# Side-chain swaps in a minibinder against a bacterial YlxR domain-containing protein

Target, a YlxR domain-containing protein: MALPNWYRRCIGCGEGRDKRKMLRIVKNKGQAPELDLQQKKPGRGAYVCPNSQCVMLARKKRGLERSFRCSVDDQIYEKLIQQVSAVENRKS

Starting minibinder: QNPYSLEAMEKTAVPEARGLLALFRKMLEAMEAGESVETVAAIMAEIRDLYEKQKAEYAKDPRIRDNLADVYFGIRLNFIMWKSAQ

The two are predicted to dock like this:
Amino acid sequence: MALPNWYRRCIGCGEGRDKRKMLRIVKNKGQAPELDLQQKKPGRGAYVCPNSQCVMLARKKRGLERSFRCSVDDQIYEKLIQQVSAVENRKS
Amino acid sequence: QNPYSLEAMEKTAVPEARGLLALFRKMLEAMEAGESVETVAAIMAEIRDLYEKQKAEYAKDPRIRDNLADVYFGIRLNFIMWKSAQ
């Protein structure tokens, strides 16, 4: 059974969700992976739930490295943490 | 359940991470005491400086090198999360 185009698994927790409700990291040939906040950039996507727990799990599992089959600088994981922390703190 | 808390990292840290973890404790104490962003950032800079020295020192020992990198990332994560709440 084929999965819907909108379905993606979080590289942290492994749960499947609507990709539009997740943070996207994009990888293009010959380029370092980068955060794609608008989900408009072409290239292979990896997805993580927009919360600090899932980003922490993704780093512990090296989820970006496994998904893209390349080395990944910790700065991208730090950028992901910055993004989710800003959102988590706006609700107070 | 935070794999990068001081408690969690102390359980799995190599002995060589002792200095980084001591500075992390100092940084966490400053955060709890309500110290300024500048004061906490200065401790984070001490941590960065120590990490860079240890990264070079243990570059040829993957077990130590990788654990130090994990500890440093955990410290960075805690600082980033704390700073975003200020």

All structures and binding effects described here were predicted from computer models of the interface, and none was measured.

## D49A+M81K

The first mutant changed the binder's Asp49, in helix 3 with no steady target contact, and Met81, in helix 4 against the target's Ser52. Predicted binding was essentially unchanged, so the starting design remained the parent sequence.

Ala49 also made no steady contact, while Lys81 added a hydrogen bond to Ser52. Binder Pro3 and Tyr4 gained contacts, but binder Phe73 lost packing against the target's Arg59, Tyr77 and Glu78, and these changes may have cancelled out.

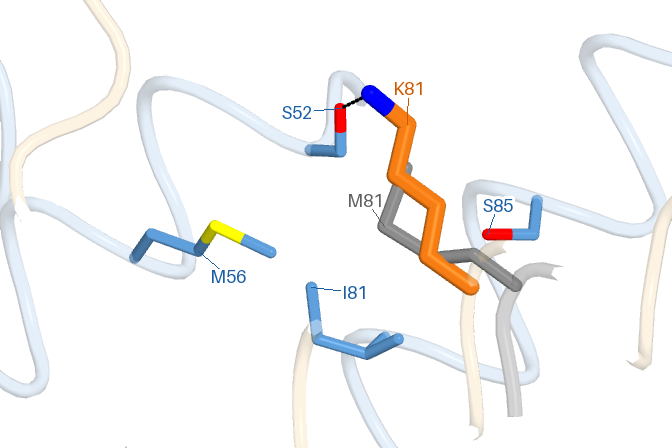
M81K beside target Ser52, Met56, Ile81 and Ser85, with the old side chain gray, the new one orange and target residues blue. These views use one predicted model apiece and draw its polar contacts as dashes; the text follows the consensus of the predictions, so the two can differ.

## M44Q+M81K

The swap at binder Met81, which lay against target Ser52, was now paired with one at Met44, a helix 3 residue with no steady target contact. Predicted affinity rose, and this mutant became the parent sequence.

Gln44 stayed clear of the target. Lys81 hydrogen-bonded to Ser52 and formed a salt bridge with target Glu88, which methionine cannot do. That pairing may have helped, but M81K had brought no predicted gain alongside D49A, so neither swap can take sole credit.

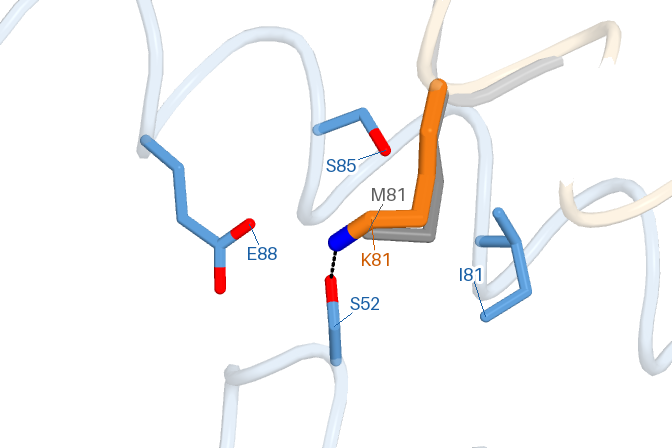
M81K with target Ser52, Ile81, Ser85 and Glu88.

## I80V

Binder Ile80, in helix 4, rested against the target's Glu78, Ile81 and Gln82. Shortening it to valine was predicted to impair binding severely.

Val80 touched the same residues, although binder Ser84 lost a hydrogen bond to target Asn89. The contacts hardly explain so large an effect; perhaps this patch needs isoleucine's particular size and shape.

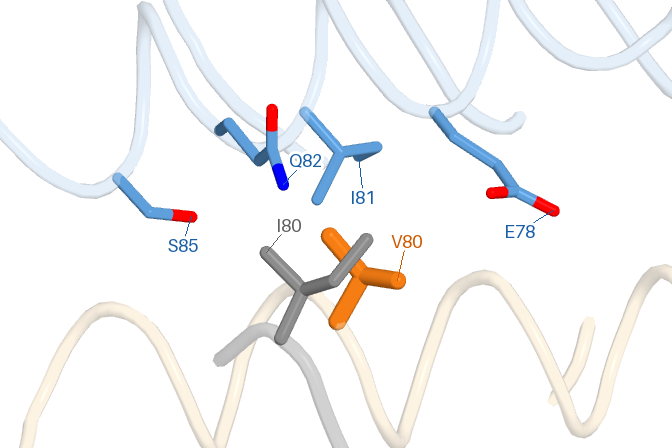
I80V with target Glu78, Ile81, Gln82 and Ser85.

## S84N

Near the end of helix 4, binder Ser84 packed against target Ser85 and hydrogen-bonded to Asn89, partly through backbone atoms. With asparagine here, predicted affinity held steady, and the parent sequence was kept.

Asn84 retained the backbone bond and leaned on Asn89. The binder's Tyr51 and Lys55 engaged target Asp74, but its Glu52 brought a like charge close by, and its Leu77 and Ile80 lost some packing. Gains and losses probably balanced.

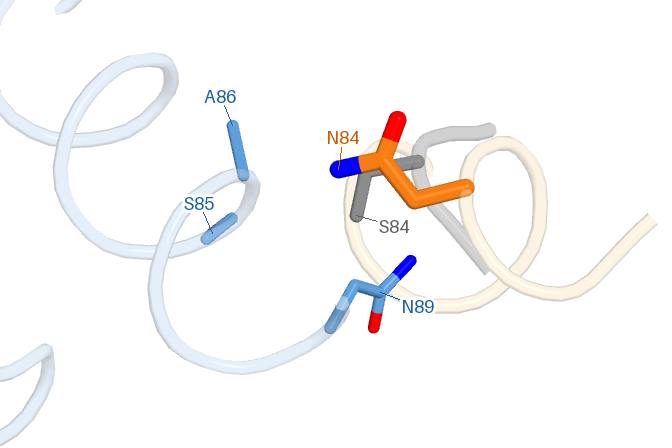
S84N with target Ser85, Ala86 and Asn89.

## F73Q

The ring of binder Phe73, in helix 4, lay against the target's Arg59, Tyr77 and Glu78. Replacing it with glutamine gave a large predicted loss.

The binder adopted a different pose, with Gln73 bonding to the backbone of target Lys21 and touching Cys49 and Pro50. A flexible polar side chain probably could not replace the broad nonpolar face that had helped seat the helix.

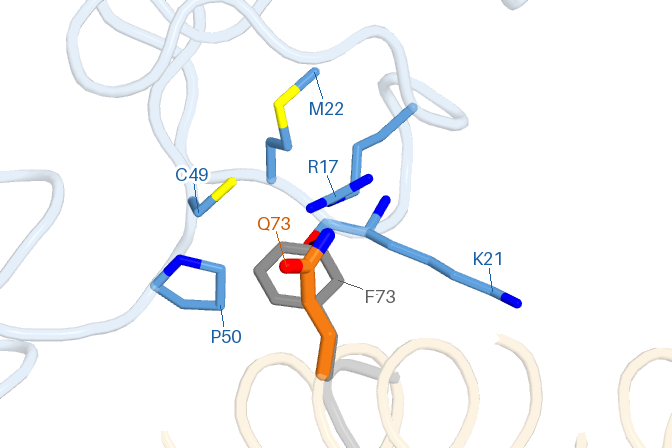
F73Q with target Arg17, Lys21, Met22, Cys49 and Pro50, the old binder laid onto the new pose.

## I80F+K81Q

This mutant altered binder Ile80, which packed against target Glu78, Ile81 and Gln82, and Lys81, the partner of target Ser52 and Glu88. Predicted binding was much weaker.

Phe80 only grazed Gln82, and Gln81 made scant contact with target Ser52 and Ser85. The rigid ring may have fitted poorly, and neutral glutamine cannot form a salt bridge, but their effects could not be separated.

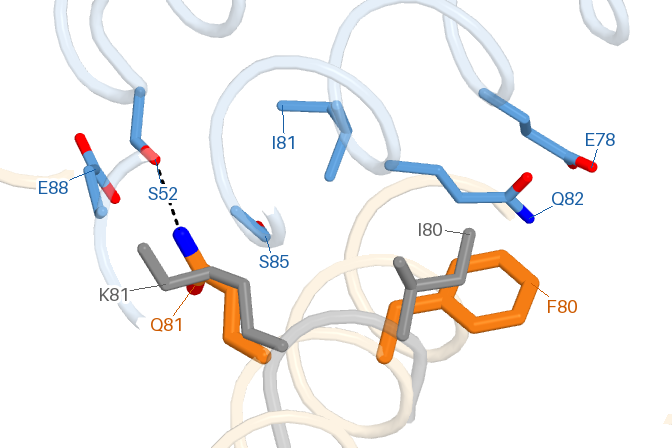
I80F+K81Q with target Ser52, Glu78, Ile81, Gln82, Ser85 and Glu88.

## R76N

Binder Arg76, in helix 4, lay along target Glu78 and formed a salt bridge with it. On swapping it for asparagine, predicted affinity fell sharply.

The pose changed, leaving Asn76 against the target's Pro50 and Val87 and bonded to the Pro50 backbone. Asparagine was probably too short to cover the surface that arginine had reached.

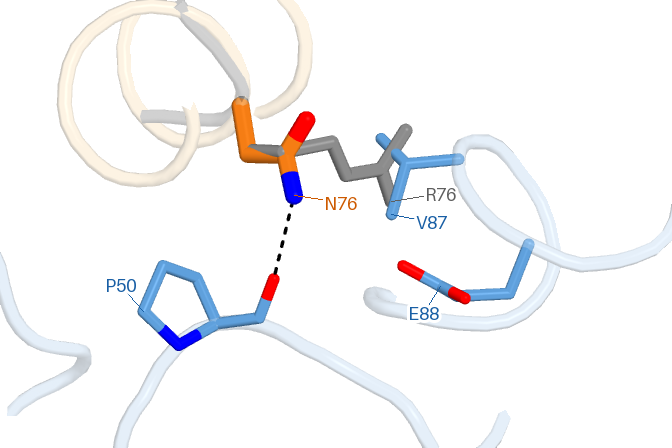
R76N with target Pro50, Val87 and Glu88, the old binder laid onto the new pose.

## F73Y+K81R

Both swaps here were chemically conservative, replacing binder Phe73, against target Arg59, Tyr77 and Glu78, and Lys81, bonded to target Ser52 and Glu88. The predicted effect was strongly negative.

The binder settled into another pose. Tyr73 met the target's Arg17, Cys49 and Pro50 and hydrogen-bonded to Asn51, while Arg81 bonded to the backbone of target Leu37. The added hydroxyl may have suited the original site poorly, though this mutant alone could not show that.

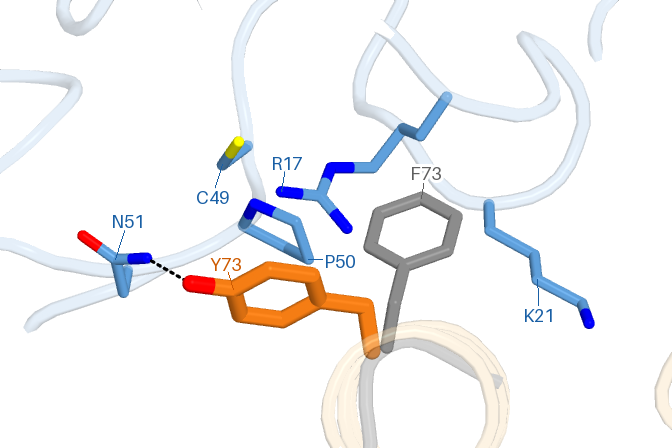
F73Y with target Arg17, Lys21, Cys49, Pro50 and Asn51, the old binder laid onto the new pose.

## A69Q+S84N

Binder Ala69, in helix 4, just brushed target Arg59 and Asp74, while binder Ser84 contacted Ser85 and Asn89. Together, the swaps were predicted to impair binding.

Gln69 hydrogen-bonded to Asp74, and Asn84 bonded to target Gln82 while keeping the backbone link to Asn89. These contacts do not explain the loss. Since S84N alone had been neutral, the cost probably came from the larger residue at 69 or from the combination.

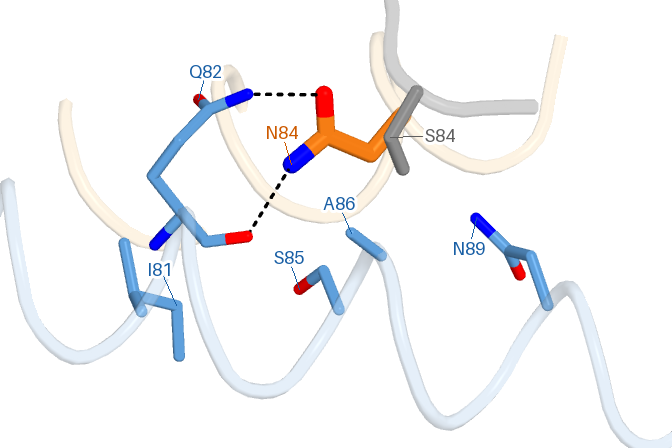
S84N with target Ile81, Gln82, Ser85, Ala86 and Asn89.

## R76Y+K81L

This mutant replaced binder Arg76 and Lys81, which formed salt bridges with target Glu78 and Glu88, respectively. Predicted affinity dropped steeply.

Tyr76 packed against target Glu78 and Gln82 and hydrogen-bonded to the latter, while Leu81 merely rested on target Ser52. Binder Pro3 and Phe73 gained packing, but Ile80 lost touch with Glu78 and Gln82. Giving up both positive charges beside an acidic surface may have been too costly.

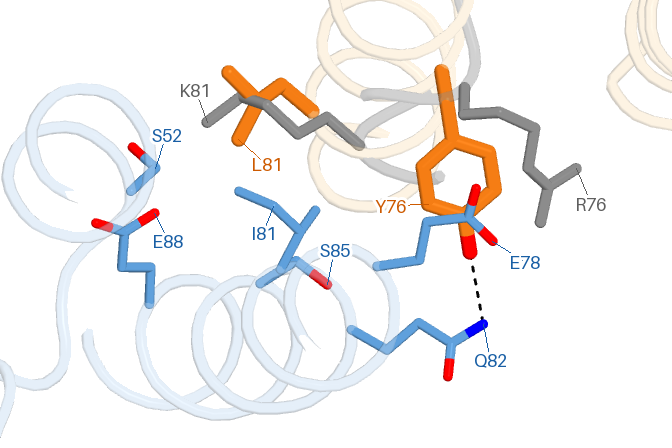
R76Y+K81L with target Ser52, Glu78, Ile81, Gln82, Ser85 and Glu88.

## F73V

Valine, also nonpolar, took the place of binder Phe73 and its ring against target Arg59, Tyr77 and Glu78. Predicted binding was far weaker.

No reliable pose emerged, so new contacts could not be assigned. Hydrophobicity alone seemed insufficient here, probably because valine lacks the ring's reach and flat surface.

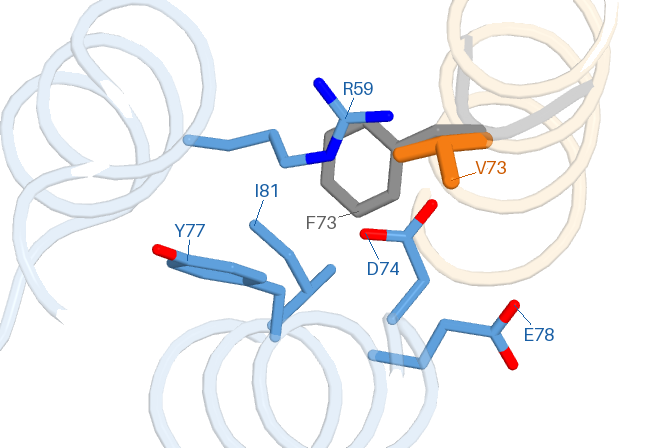
F73V laid onto the earlier design's pose, with target Arg59, Asp74, Tyr77, Glu78 and Ile81.

## S84G

This swap removed the side chain of binder Ser84, a residue that touched target Ser85 and bonded to Asn89. The result was a predicted loss.

Gly84 kept only the backbone hydrogen bond to Asn89. The missing side-chain contacts likely mattered, and glycine's flexibility may also have loosened the end of the helix.

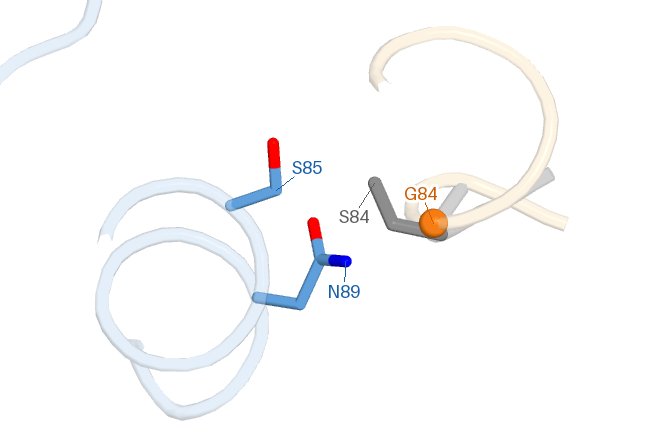
S84G with target Ser85 and Asn89.

## I80M+S84T

Binder Ile80, against target Glu78, Ile81 and Gln82, was changed together with Ser84, beside target Ser85 and Asn89. The pair was predicted to impair binding greatly.

Met80 kept isoleucine's partners. Thr84 packed against Ser85 and Asn89 but retained only the backbone hydrogen bond, and binder Arg76 lost its packing against Glu78. These modest changes neither explain the size of the loss nor show which swap caused it.

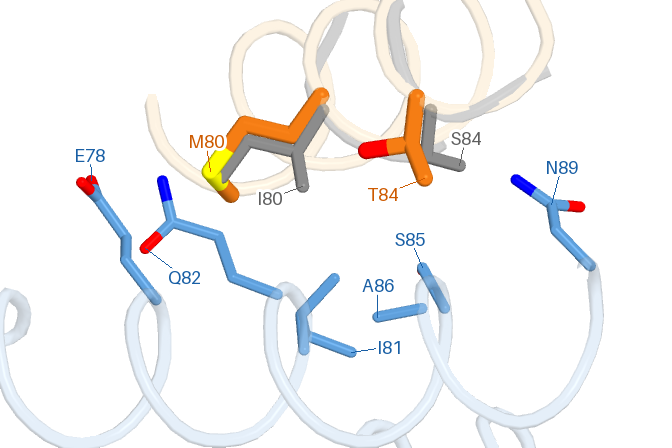
I80M+S84T with target Glu78, Ile81, Gln82, Ser85, Ala86 and Asn89.

## A69V+F73Y

This mutant enlarged binder Ala69, in light contact with target Arg59 and Asp74, and added a hydroxyl to Phe73, which lay against target Arg59, Tyr77 and Glu78. Predicted affinity fell a long way.

Val69 only skimmed Arg59. Tyr73 packed against Arg59 and Asp74 and hydrogen-bonded to Asp74, leaving Tyr77 and Glu78. Contacts shifted along the helix, with binder Arg76 and Ile80 both losing packing against Glu78. The hydroxyl may have drawn the ring out of place, although F73Y was never tested alone.

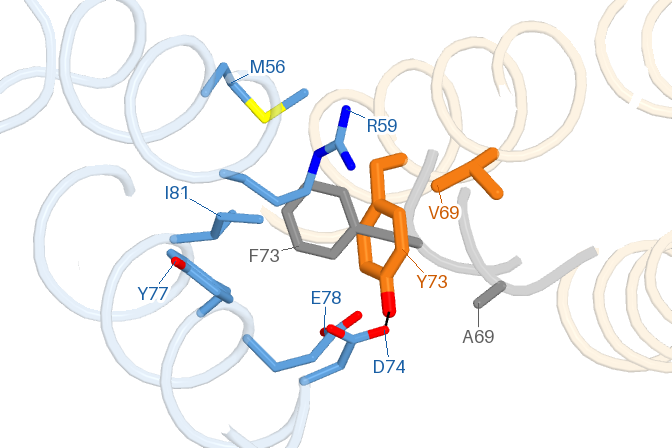
A69V+F73Y with target Met56, Arg59, Asp74, Tyr77, Glu78 and Ile81.

## R76Y

Here tyrosine replaced binder Arg76, the salt-bridge partner of target Glu78, with Lys81 left in place. The swap was predicted to improve binding, and this mutant became the parent sequence.

Tyr76 spread across the target's Glu78, Ile81 and Gln82 and hydrogen-bonded to Gln82. Binder Phe73 and Ile80 lost contact with Glu78, but Arg48, in helix 3, now formed a salt bridge with it. Binder Lys55 paired with target Asp74, though binder Glu52 also came near that negative charge. Broader packing and the new charge pairs probably outweighed the losses. The earlier predicted loss with R76Y+K81L thus pointed to K81L, alone or in combination.

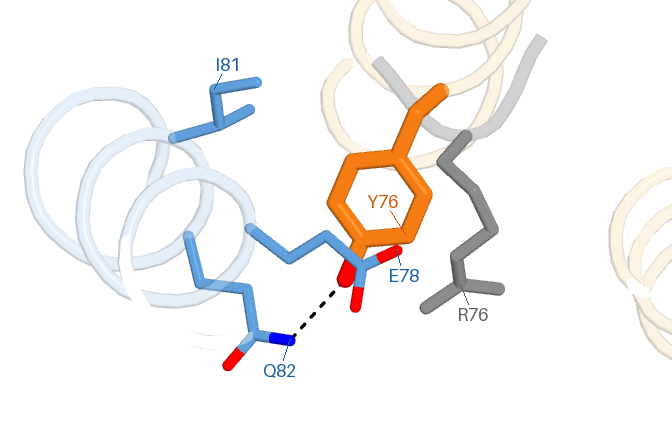
R76Y with target Glu78, Ile81 and Gln82.

## K81R

In the new parent sequence, binder Lys81 formed a salt bridge with target Glu88. Swapping it for arginine left predicted binding about the same, and lysine was kept.

Arg81 hydrogen-bonded to target Ser52 instead, and binder Leu77 gained packing there. The Glu88 bridge therefore seemed dispensable when another long, positive side chain found other contacts.

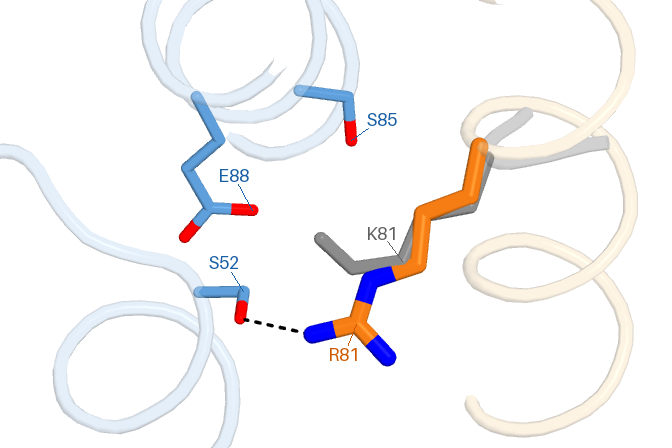
K81R with target Ser52, Ser85 and Glu88.

## The resulting design

The best design carried M44Q+R76Y+M81K. Its interface was modelled with confidence, and its predicted binding was much stronger than that of the starting minibinder.

Final sequence: QNPYSLEAMEKTAVPEARGLLALFRKMLEAMEAGESVETVAAIQAEIRDLYEKQKAEYAKDPRIRDNLADVYFGIYLNFIKWKSAQ

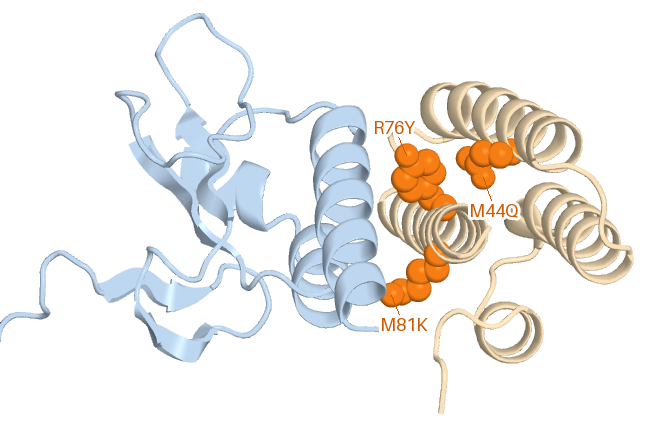
The whole final complex, with the target pale blue, the binder pale orange and side chains that differ from the start as orange spheres.

## What the predictions favored

Binder helix 4 carried most of the interface. The predictions favored phenylalanine at 73 against target Arg59, Asp74 and Tyr77, tyrosine at 76 across Glu78, Ile81 and Gln82, and isoleucine at 80 beside Ile81 and Gln82. Binder position 81 suited lysine or arginine near target Ser52 and Glu88, and position 84 suited serine or asparagine beside Asn89.

Other binder residues contributed without being varied. Tyr4 and Leu77 packed against target Met56, Asp70 paired with Arg59 and Lys60, Arg48 and Tyr72 engaged Glu78, and Lys55 paired with Asp74.

The predictions argued against glutamine or valine at binder position 73, asparagine at 76, valine at 80 and glycine at 84. Larger residues at 69, tyrosine at 73, phenylalanine or methionine at 80, glutamine or leucine at 81 and threonine at 84 also looked unfavorable, though each appeared only in double mutants. Overall, the models favored a close fit at 73, 76 and 80, supported by positive charges facing the target's acidic side chains.